# Binder design against an archaeal ACT domain-containing protein

Target, an ACT domain-containing protein from Archaea: MTQQFEIFVQNKPGDVSRIAEALSRNSVNIRGISTDLGSPRPMVRIVTDDDASTRSALRAANMEFSEREIDVVSLPDRPGELSKVTKVLSKSGINIESMFILGTHGNNVSEVAISTDDGTRAREILSKYI

Starting minibinder: DYISAKEFAAIIEEDQLEYIYLFQLASRLKIQASFAGGKERKELKAQLKETQQKMAALVEKAANN

Predicted starting complex, target first:
Amino acid sequence: MTQQFEIFVQNKPGDVSRIAEALSRNSVNIRGISTDLGSPRPMVRIVTDDDASTRSALRAANMEFSEREIDVVSLPDRPGELSKVTKVLSKSGINIESMFILGTHGNNVSEVAISTDDGTRAREILSKYI
Amino acid sequence: DYISAKEFAAIIEEDQLEYIYLFQLASRLKIQASFAGGKERKELKAQLKETQQKMAALVEKAANN
Repeated sequence: MTQQFEIFVQNKPGDVSRIAEALSRNSVNIRGISTDLGSPRPMVRIVTDDDASTRSALRAANMEFSEREIDVVSLPDRPGELSKVTKVLSKSGINIESMFILGTHGNNVSEVAISTDDGTRAREILSKYI
Repeated sequence: DYISAKEFAAIIEEDQLEYIYLFQLASRLKIQASFAGGKERKELKAQLKETQQKMAALVEKAANN
């Protein structure tokens, strides 16, 4: 199970730098990152290749964070492939809460991080893509 | 394909939020291109390539510091 780390920030100078410094103490790679600093509860969202090390680094830095289980699906980099996934989830009544592309592995494959309102069912439905 | 947390820290220290913005833009462009075809898809893929080149330049700049 891949974790998306949601690190809560106060949207002030140095917040993102402190996160980066905390993570840099471990041998982890950043698969994906996004931020919503303008929201009522600002956060930085990070996906790495080592959830345990990421958790330990954030805890050691005394950062407030939550974890969200996400599905990382591997799709051919062709028109319509992502549409197939979103349609399957929609027909099953599952709401996509967030979706973003992680780092690519070559020209023919995209990794898509998907967060839903029903992770258990989404994982079952998407198992052939994982 | 991925950057290390050490590379990420170096980038953020020098360029603050630009890398994160470019990452988000690249993701949005890839998503948009997946639903597009023809000329629109070709244009989105060109923008994606430019965005990815800017990201790579930031990694390289940080690696030289």

All structures and outcomes here are predictions, and none has been checked by experiment.

## The second helix and the N-terminal contacts

Step 1 made K30Q and I31F in the starting design, and the pair was predicted to weaken binding. In the binder's second helix, Gln30 kept the lysine's contact with target Ile101 and its hydrogen bond to Ser110. Binder Phe31 still met target Leu82 and Ile101 but lost Met99, while binder Phe35 came away from target Ser83. The rigid ring may have fitted this hydrophobic patch less well, although neither change was tested alone.

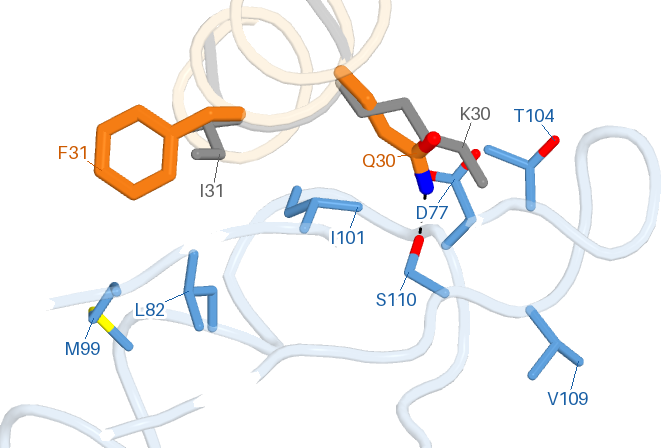
K30Q and I31F, with old side chains in gray, new ones in orange, and target residues including Leu82, Met99, Ile101 and Ser110 in blue. These views use one predicted model apiece and draw its polar contacts as dashes; the discussion ignores those that don't recur across predictions.

Step 2, A5L with R41E, was strongly disfavored by the calculation. Ala5, in the binder's first helix, had rested against target Leu23 and Val28, with a backbone hydrogen bond to the latter. Arg41, in its third helix, had lain against target Pro79. The variant could not be placed reliably on the target, so there were no new contacts to inspect. Crowding by the larger leucine is one possible cause.

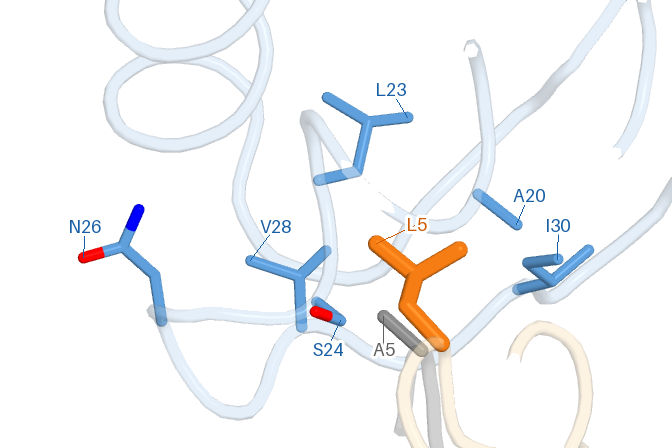
A5L beside target Leu23, Ser24 and Val28.

With Y2T, step 3 gave what was expected to be a much weaker binder. Tyr2, in the binder's N-terminal loop, had spanned target Asn29, Ile30, Arg31 and Gly103 and hydrogen-bonded to Arg31 and Glu111. Threonine reached only Ile30 and Arg31 and made neither bond, suggesting that a hydroxyl on a short side chain could not replace one on a long ring. Binder Gln24 also lost its bond to the backbone of target Thr35.

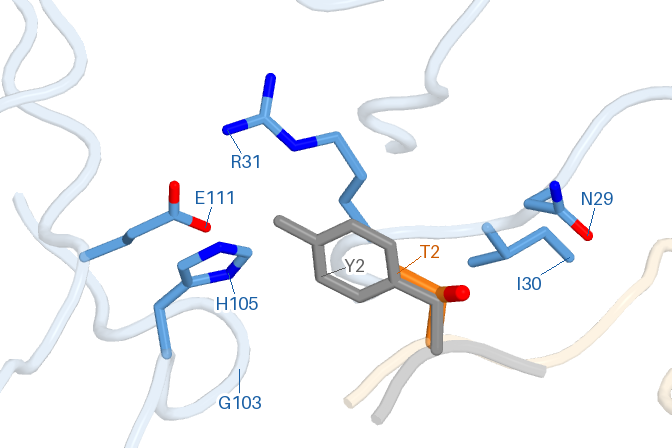
Y2T near target Asn29, Ile30, Arg31 and Glu111.

Step 4 tried Y2N, which was inferior to the starting design by the score. Asparagine likewise touched only target Ile30 and Arg31 and lacked the tyrosine's hydrogen bonds. A new bond from binder Lys30 to target Thr104 apparently did not compensate.

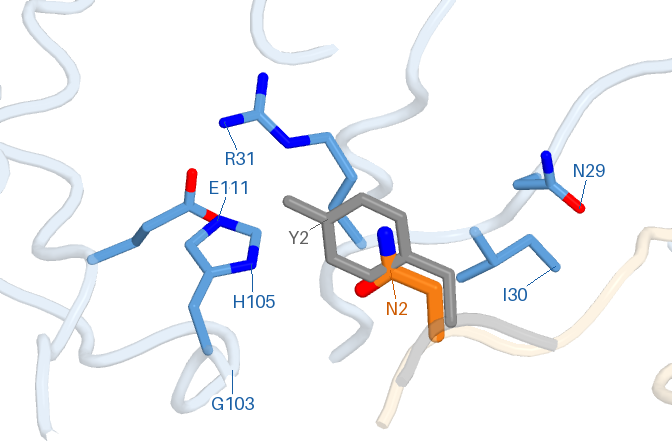
Y2N with target Ile30, Arg31, Gly103 and Glu111.

In step 5, the design carrying Y2E and K30Q was predicted to bind more weakly. Binder Glu2 formed a salt bridge with target Arg31 but also came close to the like charge of Asp49, while binder Gln30 preserved the lysine's contacts. Repulsion and the loss of the ring's broad surface may have outweighed the new ion pair.

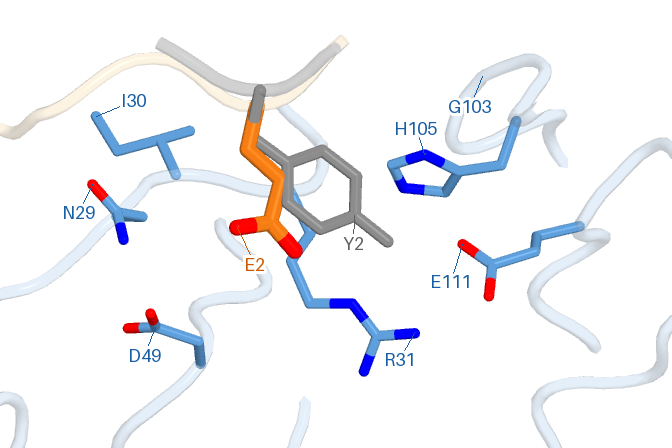
Y2E near target Asn29, Arg31 and Asp49.

The calculation disfavored A9V in step 6. In the binder's first helix, valine retained the alanine's contact with target Ala20 and added Glu21. Binder Phe8 gained target Val16, while binder Ile3 stopped packing against target Ile30. These small shifts did not clearly explain the result, and the starting design remained the current lead.

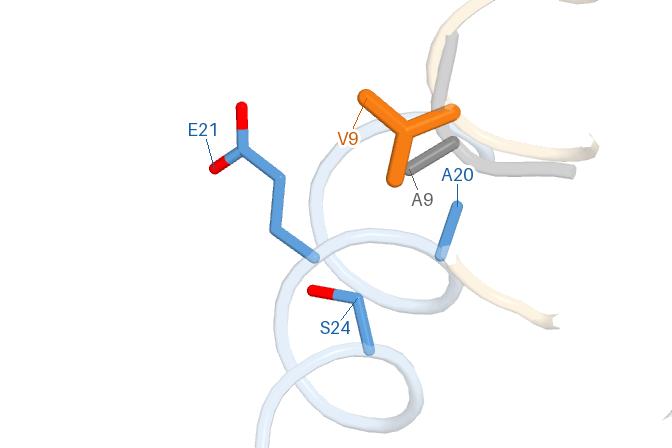
A9V facing target Ala20, Glu21 and Ser24.

## The target's strands and neighboring loops

Step 7 combined F23Y and S27Y and was predicted to weaken binding. Both sit in the binder's second helix, opposite the target's strands. Tyr23 added hydrogen bonds to the target backbone at Arg31, Ile101 and Gly103, and Tyr27 bonded to the backbone of target Met99, where serine had used Ile101. Meanwhile, binder Tyr2 lost target Ile30, and binder Ile12 lost target Val16 and Ser17. Accommodating the tyrosines may have disturbed packing elsewhere.

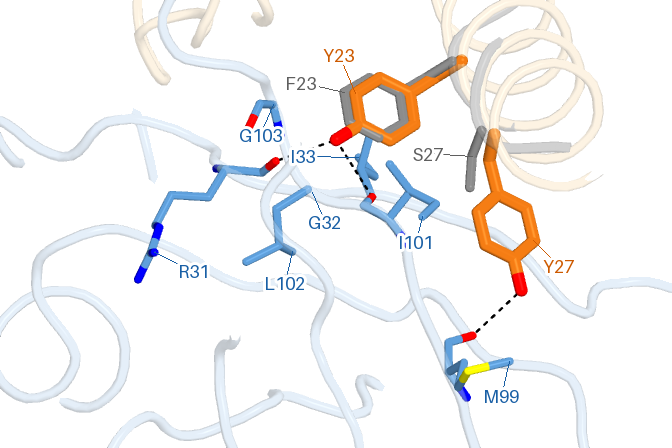
F23Y and S27Y against target Arg31, Ile33, Met99, Ile101 and Gly103.

Step 8, A36R, was far inferior by the score. This binder loop position only grazed target Pro79, whether as alanine or arginine, so the contacts offered no explanation.

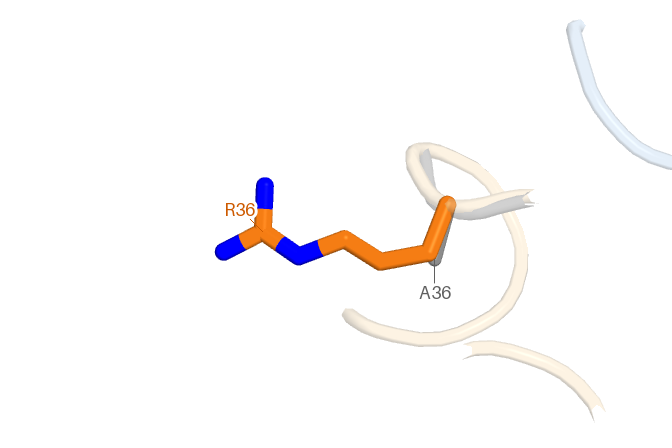
A36R, with no target residue near enough to be drawn.

Step 9 introduced F23S, which was predicted to strengthen binding and gave the new current lead. Binder Phe23 had covered target Gly32 and Ile33, whereas serine scarcely reached Ile33. Elsewhere, binder Asp1 gained a backbone hydrogen bond to target Thr104, binder Phe8 met target Val16, and binder Glu13 bonded to the backbone of target Gly14, as binder Ile12 left the adjacent target helix. The benefit may have come from this resettling more than from serine itself.

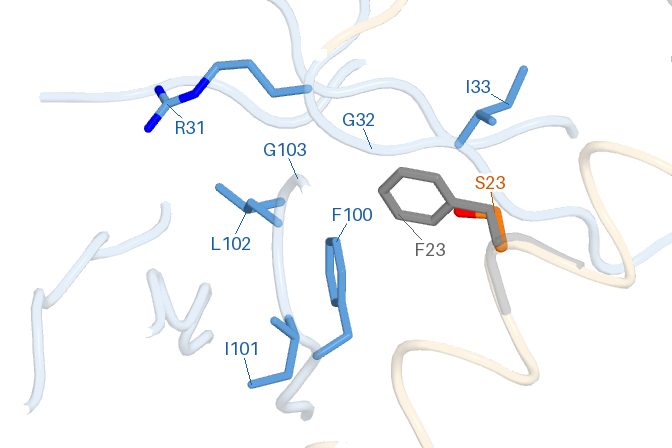
F23S opposite target Gly32, Ile33 and Leu102.

D1T, S34L and Q52L, in step 10, left predicted binding about the same and were not kept. Binder Leu34 preserved the serine's backbone bond to target Gly80 and contact with Leu82, and added Asp77. Binder Thr1 lost the bond to target Thr104, and binder position 52 was peripheral before and after. Small gains and losses may have cancelled.

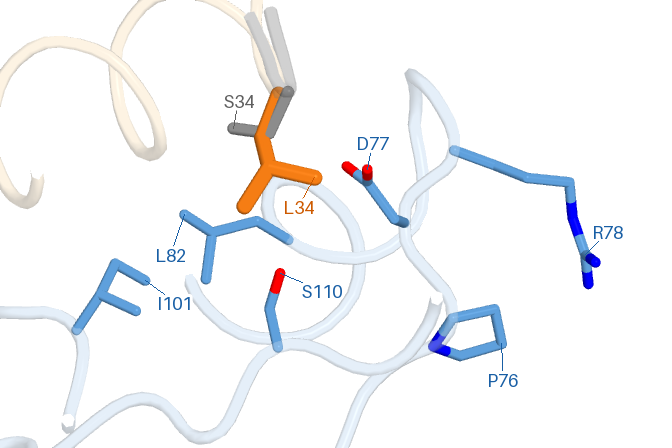
S34L among target Asp77, Arg78 and Leu82.

Step 11 paired D1S with S23F, was favored by the calculation, and became the current lead. The restored binder Phe23 lay against target Gly32, Ile33 and Leu102, while binder Ser1 only brushed target Gly103 to His105, without the aspartate's backbone bond. This design differed from the start by D1S alone, which points to that change as useful, though its contacts did not show why.

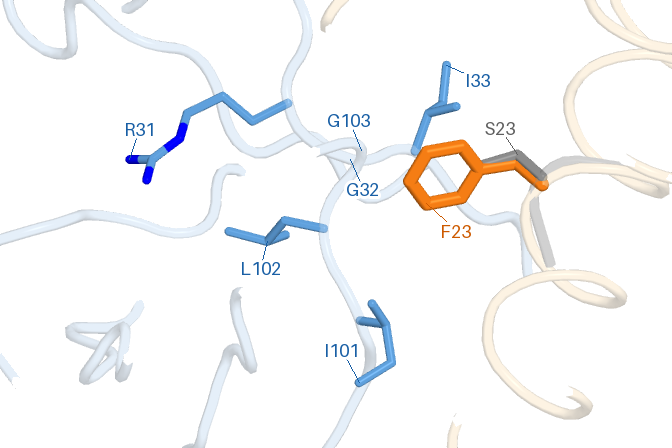
S23F beside target Gly32, Ile33 and Leu102.

## Contacts along the target's backbone

Step 12 brought in I3Q, A5S and R41F, and the result was expected to be a far weaker binder than the current lead. Binder Gln3 kept the backbone pairing with target Ile30. Binder Ser5 still hydrogen-bonded to target Val28 but lost the alanine's backbone pairing there and its packing against Ser24 and Val28. Binder Phe41 did not hold target Pro79, and binder Glu13 lost bonds to the backbone of target Asp15 and Val16. No single change could be blamed.

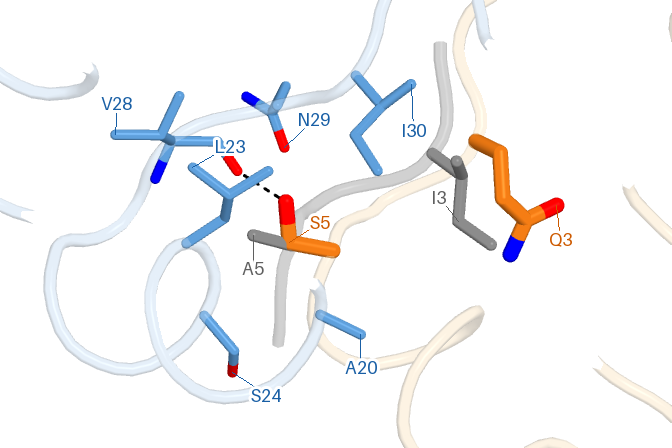
A5S and I3Q near target Leu23, Ser24, Val28 and Ile30.

Q24H and K45S were predicted to weaken binding in step 13. Binder Gln24 had touched target Ser34 and hydrogen-bonded to the backbone of Thr35, and binder Lys45 had formed a salt bridge with target Asp77. Neither replacement kept a lasting contact, perhaps for lack of flexible reach. Binder Lys30 took over the pairing with target Asp77, but this did not rescue the design.

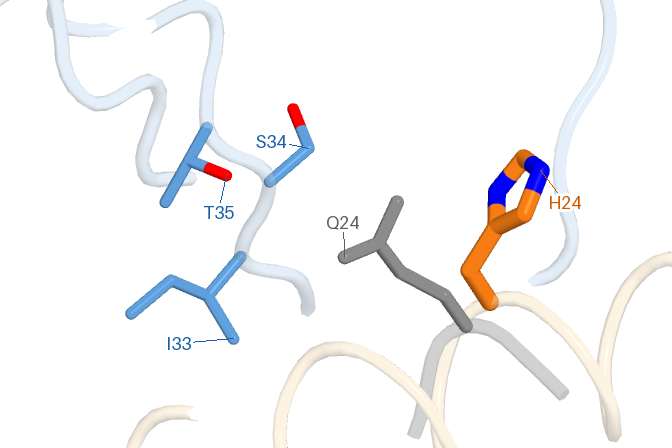
Q24H next to target Ile33, Ser34 and Thr35.

The calculation strongly disfavored step 14, which comprised F8L, S27T and F35Y. Binder Phe8 had bridged target Val16, Ala20, Ile30 and Ile33, of which leucine reached only Ala20. Binder Thr27 lost the serine's bond to the backbone of target Ile101, and binder position 35 moved from target Leu82 and Ser83 to Asp77 and Arg78. The whole binder shifted, plausibly because several anchors were disturbed together.

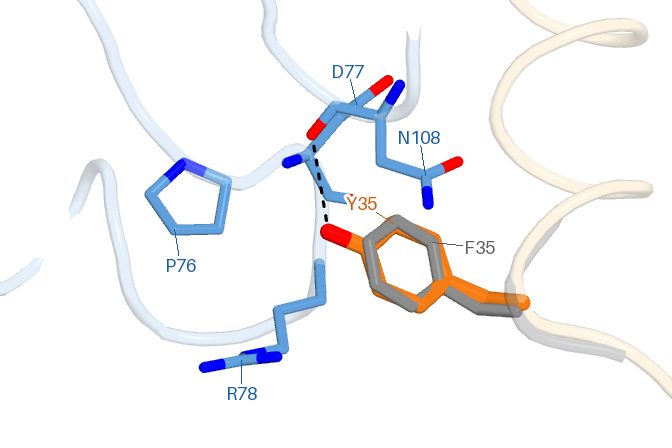
F35Y near target Pro76, Asp77 and Arg78, with the old binder laid onto the new pose.

After I20W and S34Y in step 15, the design was predicted to bind much more weakly. Binder Trp20 kept target Val16 and Ile33 but exchanged Ser34 and Thr35 for Val44. Binder Tyr34 spread across the target's Leu75 to Leu82 segment and hydrogen-bonded to Ser110 and the backbone of Leu75 and Pro76. Yet binder Glu13 again lost its bonds to target Asp15 and Val16, suggesting that the added bulk compromised the fit farther away.

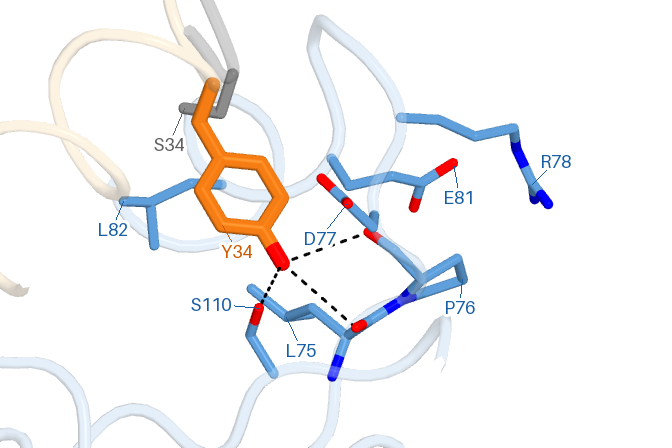
S34Y among target Leu75, Pro76, Leu82 and Ser110.

Step 16, E13N with F23E, was inferior by the score. Binder Glu13 had bonded to the backbone of target Gly14, Asp15 and Val16, at the start of a helix, where exposed amide groups generally suit a carboxylate. The shorter, neutral asparagine bonded only to target Ser17. Binder Glu23 traded the ring's packing for a bond to the backbone of target Ile33. Either the lost helix cap or a partly buried charge could have been responsible.

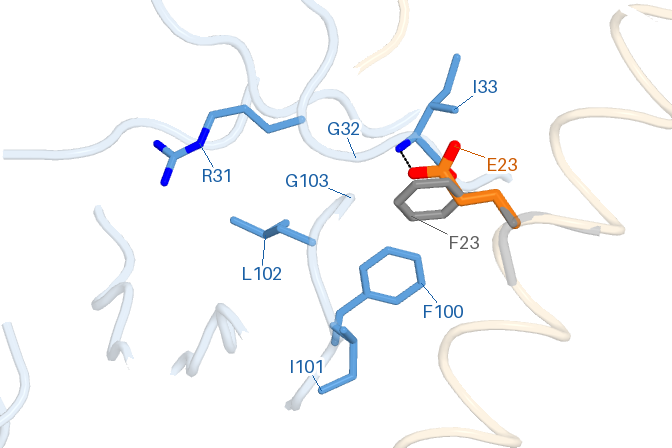
F23E opposite target Gly32, Ile33 and Leu102.

## The hydrophobic patches

Step 17 made F8W, I11L and A62G; this design was predicted to bind more tightly and became the current lead. Binder Trp8 kept the phenylalanine's contacts with target Val16, Ala20, Ile30 and Ile33 and also reached Ile19, although binder Tyr2 stopped packing against target Arg31. Binder positions 11 and 62 had no stable target contact before or after. Fuller occupation of the groove between helix and strand is the likeliest reason, but F8W was not tested alone.

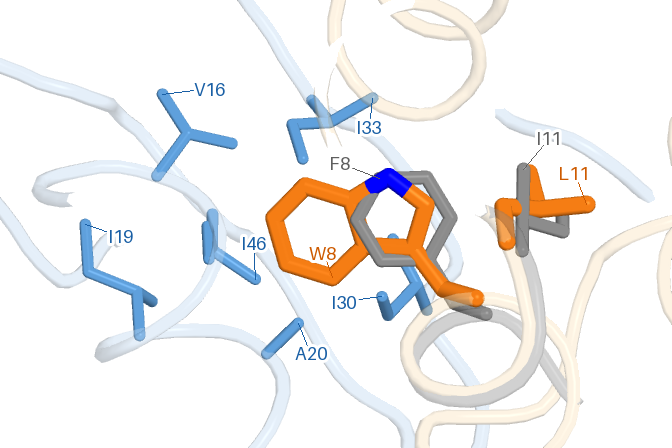
F8W and I11L with target Val16, Ile19, Ala20, Ile30 and Ile33.

In step 18, I31W was about level with the current lead by the score and was not carried forward. Tryptophan met the same target residues as isoleucine, Leu82, Met99 and Ile101, so this patch seemed to tolerate a large ring without rewarding it. Binder Tyr2 regained hydrogen bonds to target Arg31 and Glu111, with no net benefit.

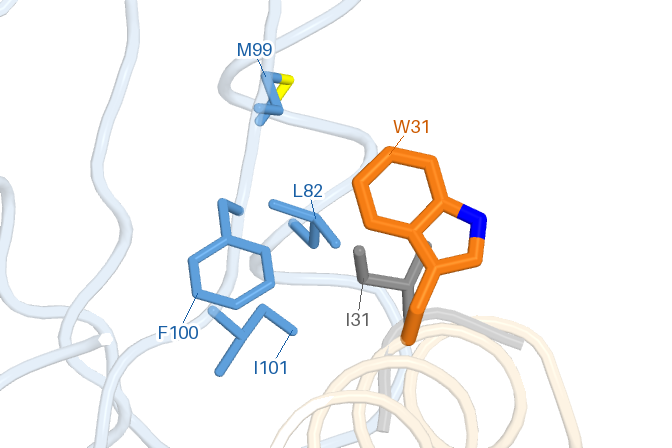
I31W against target Leu82, Met99 and Ile101.

## The whole interface

The best design came from step 17. It carried D1S, F8W, I11L and A62G and was expected to be a much stronger binder than the start.

Final minibinder: SYISAKEWAALIEEDQLEYIYLFQLASRLKIQASFAGGKERKELKAQLKETQQKMAALVEKGANN

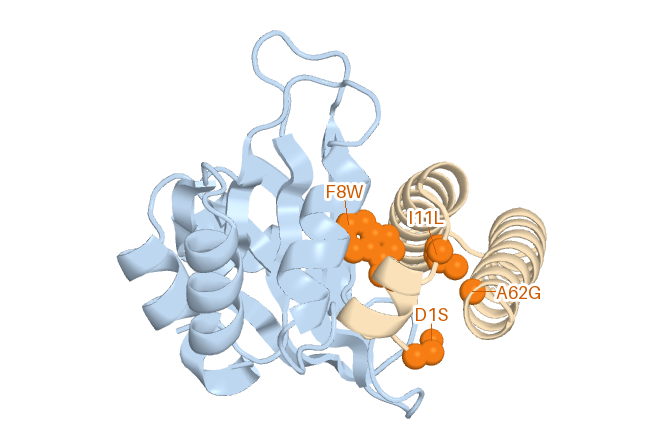
The final complex, with the target in pale blue, the binder in pale orange and side chains that differ from the start as orange spheres.

The predictions favored a large aromatic at binder position 8, in the groove lined by target Val16, Ile19, Ala20, Ile30 and Ile33, supported by hydrophobic binder residues Ile20, Ile31 and Phe35. Near the binder's N-terminus, they preferred serine to aspartate at 1, tyrosine to shorter polar residues at 2, and small alanines at 5 and 9, with the backbone paired to target Val28 and Ile30. The best design also used binder Glu13, Gln24 and Ser27 to hydrogen-bond to the target's backbone, though the case for these, and for Ile20 and Phe35, rested on combined changes. Binder position 23 accepted either serine or phenylalanine.

The calculation argued against an acid near target Asp49, arginine at binder position 36, and combinations that added bulk at binder positions 5, 20 or 27. Extra local contacts were generally not rewarded when established packing or backbone hydrogen bonds were lost along with them.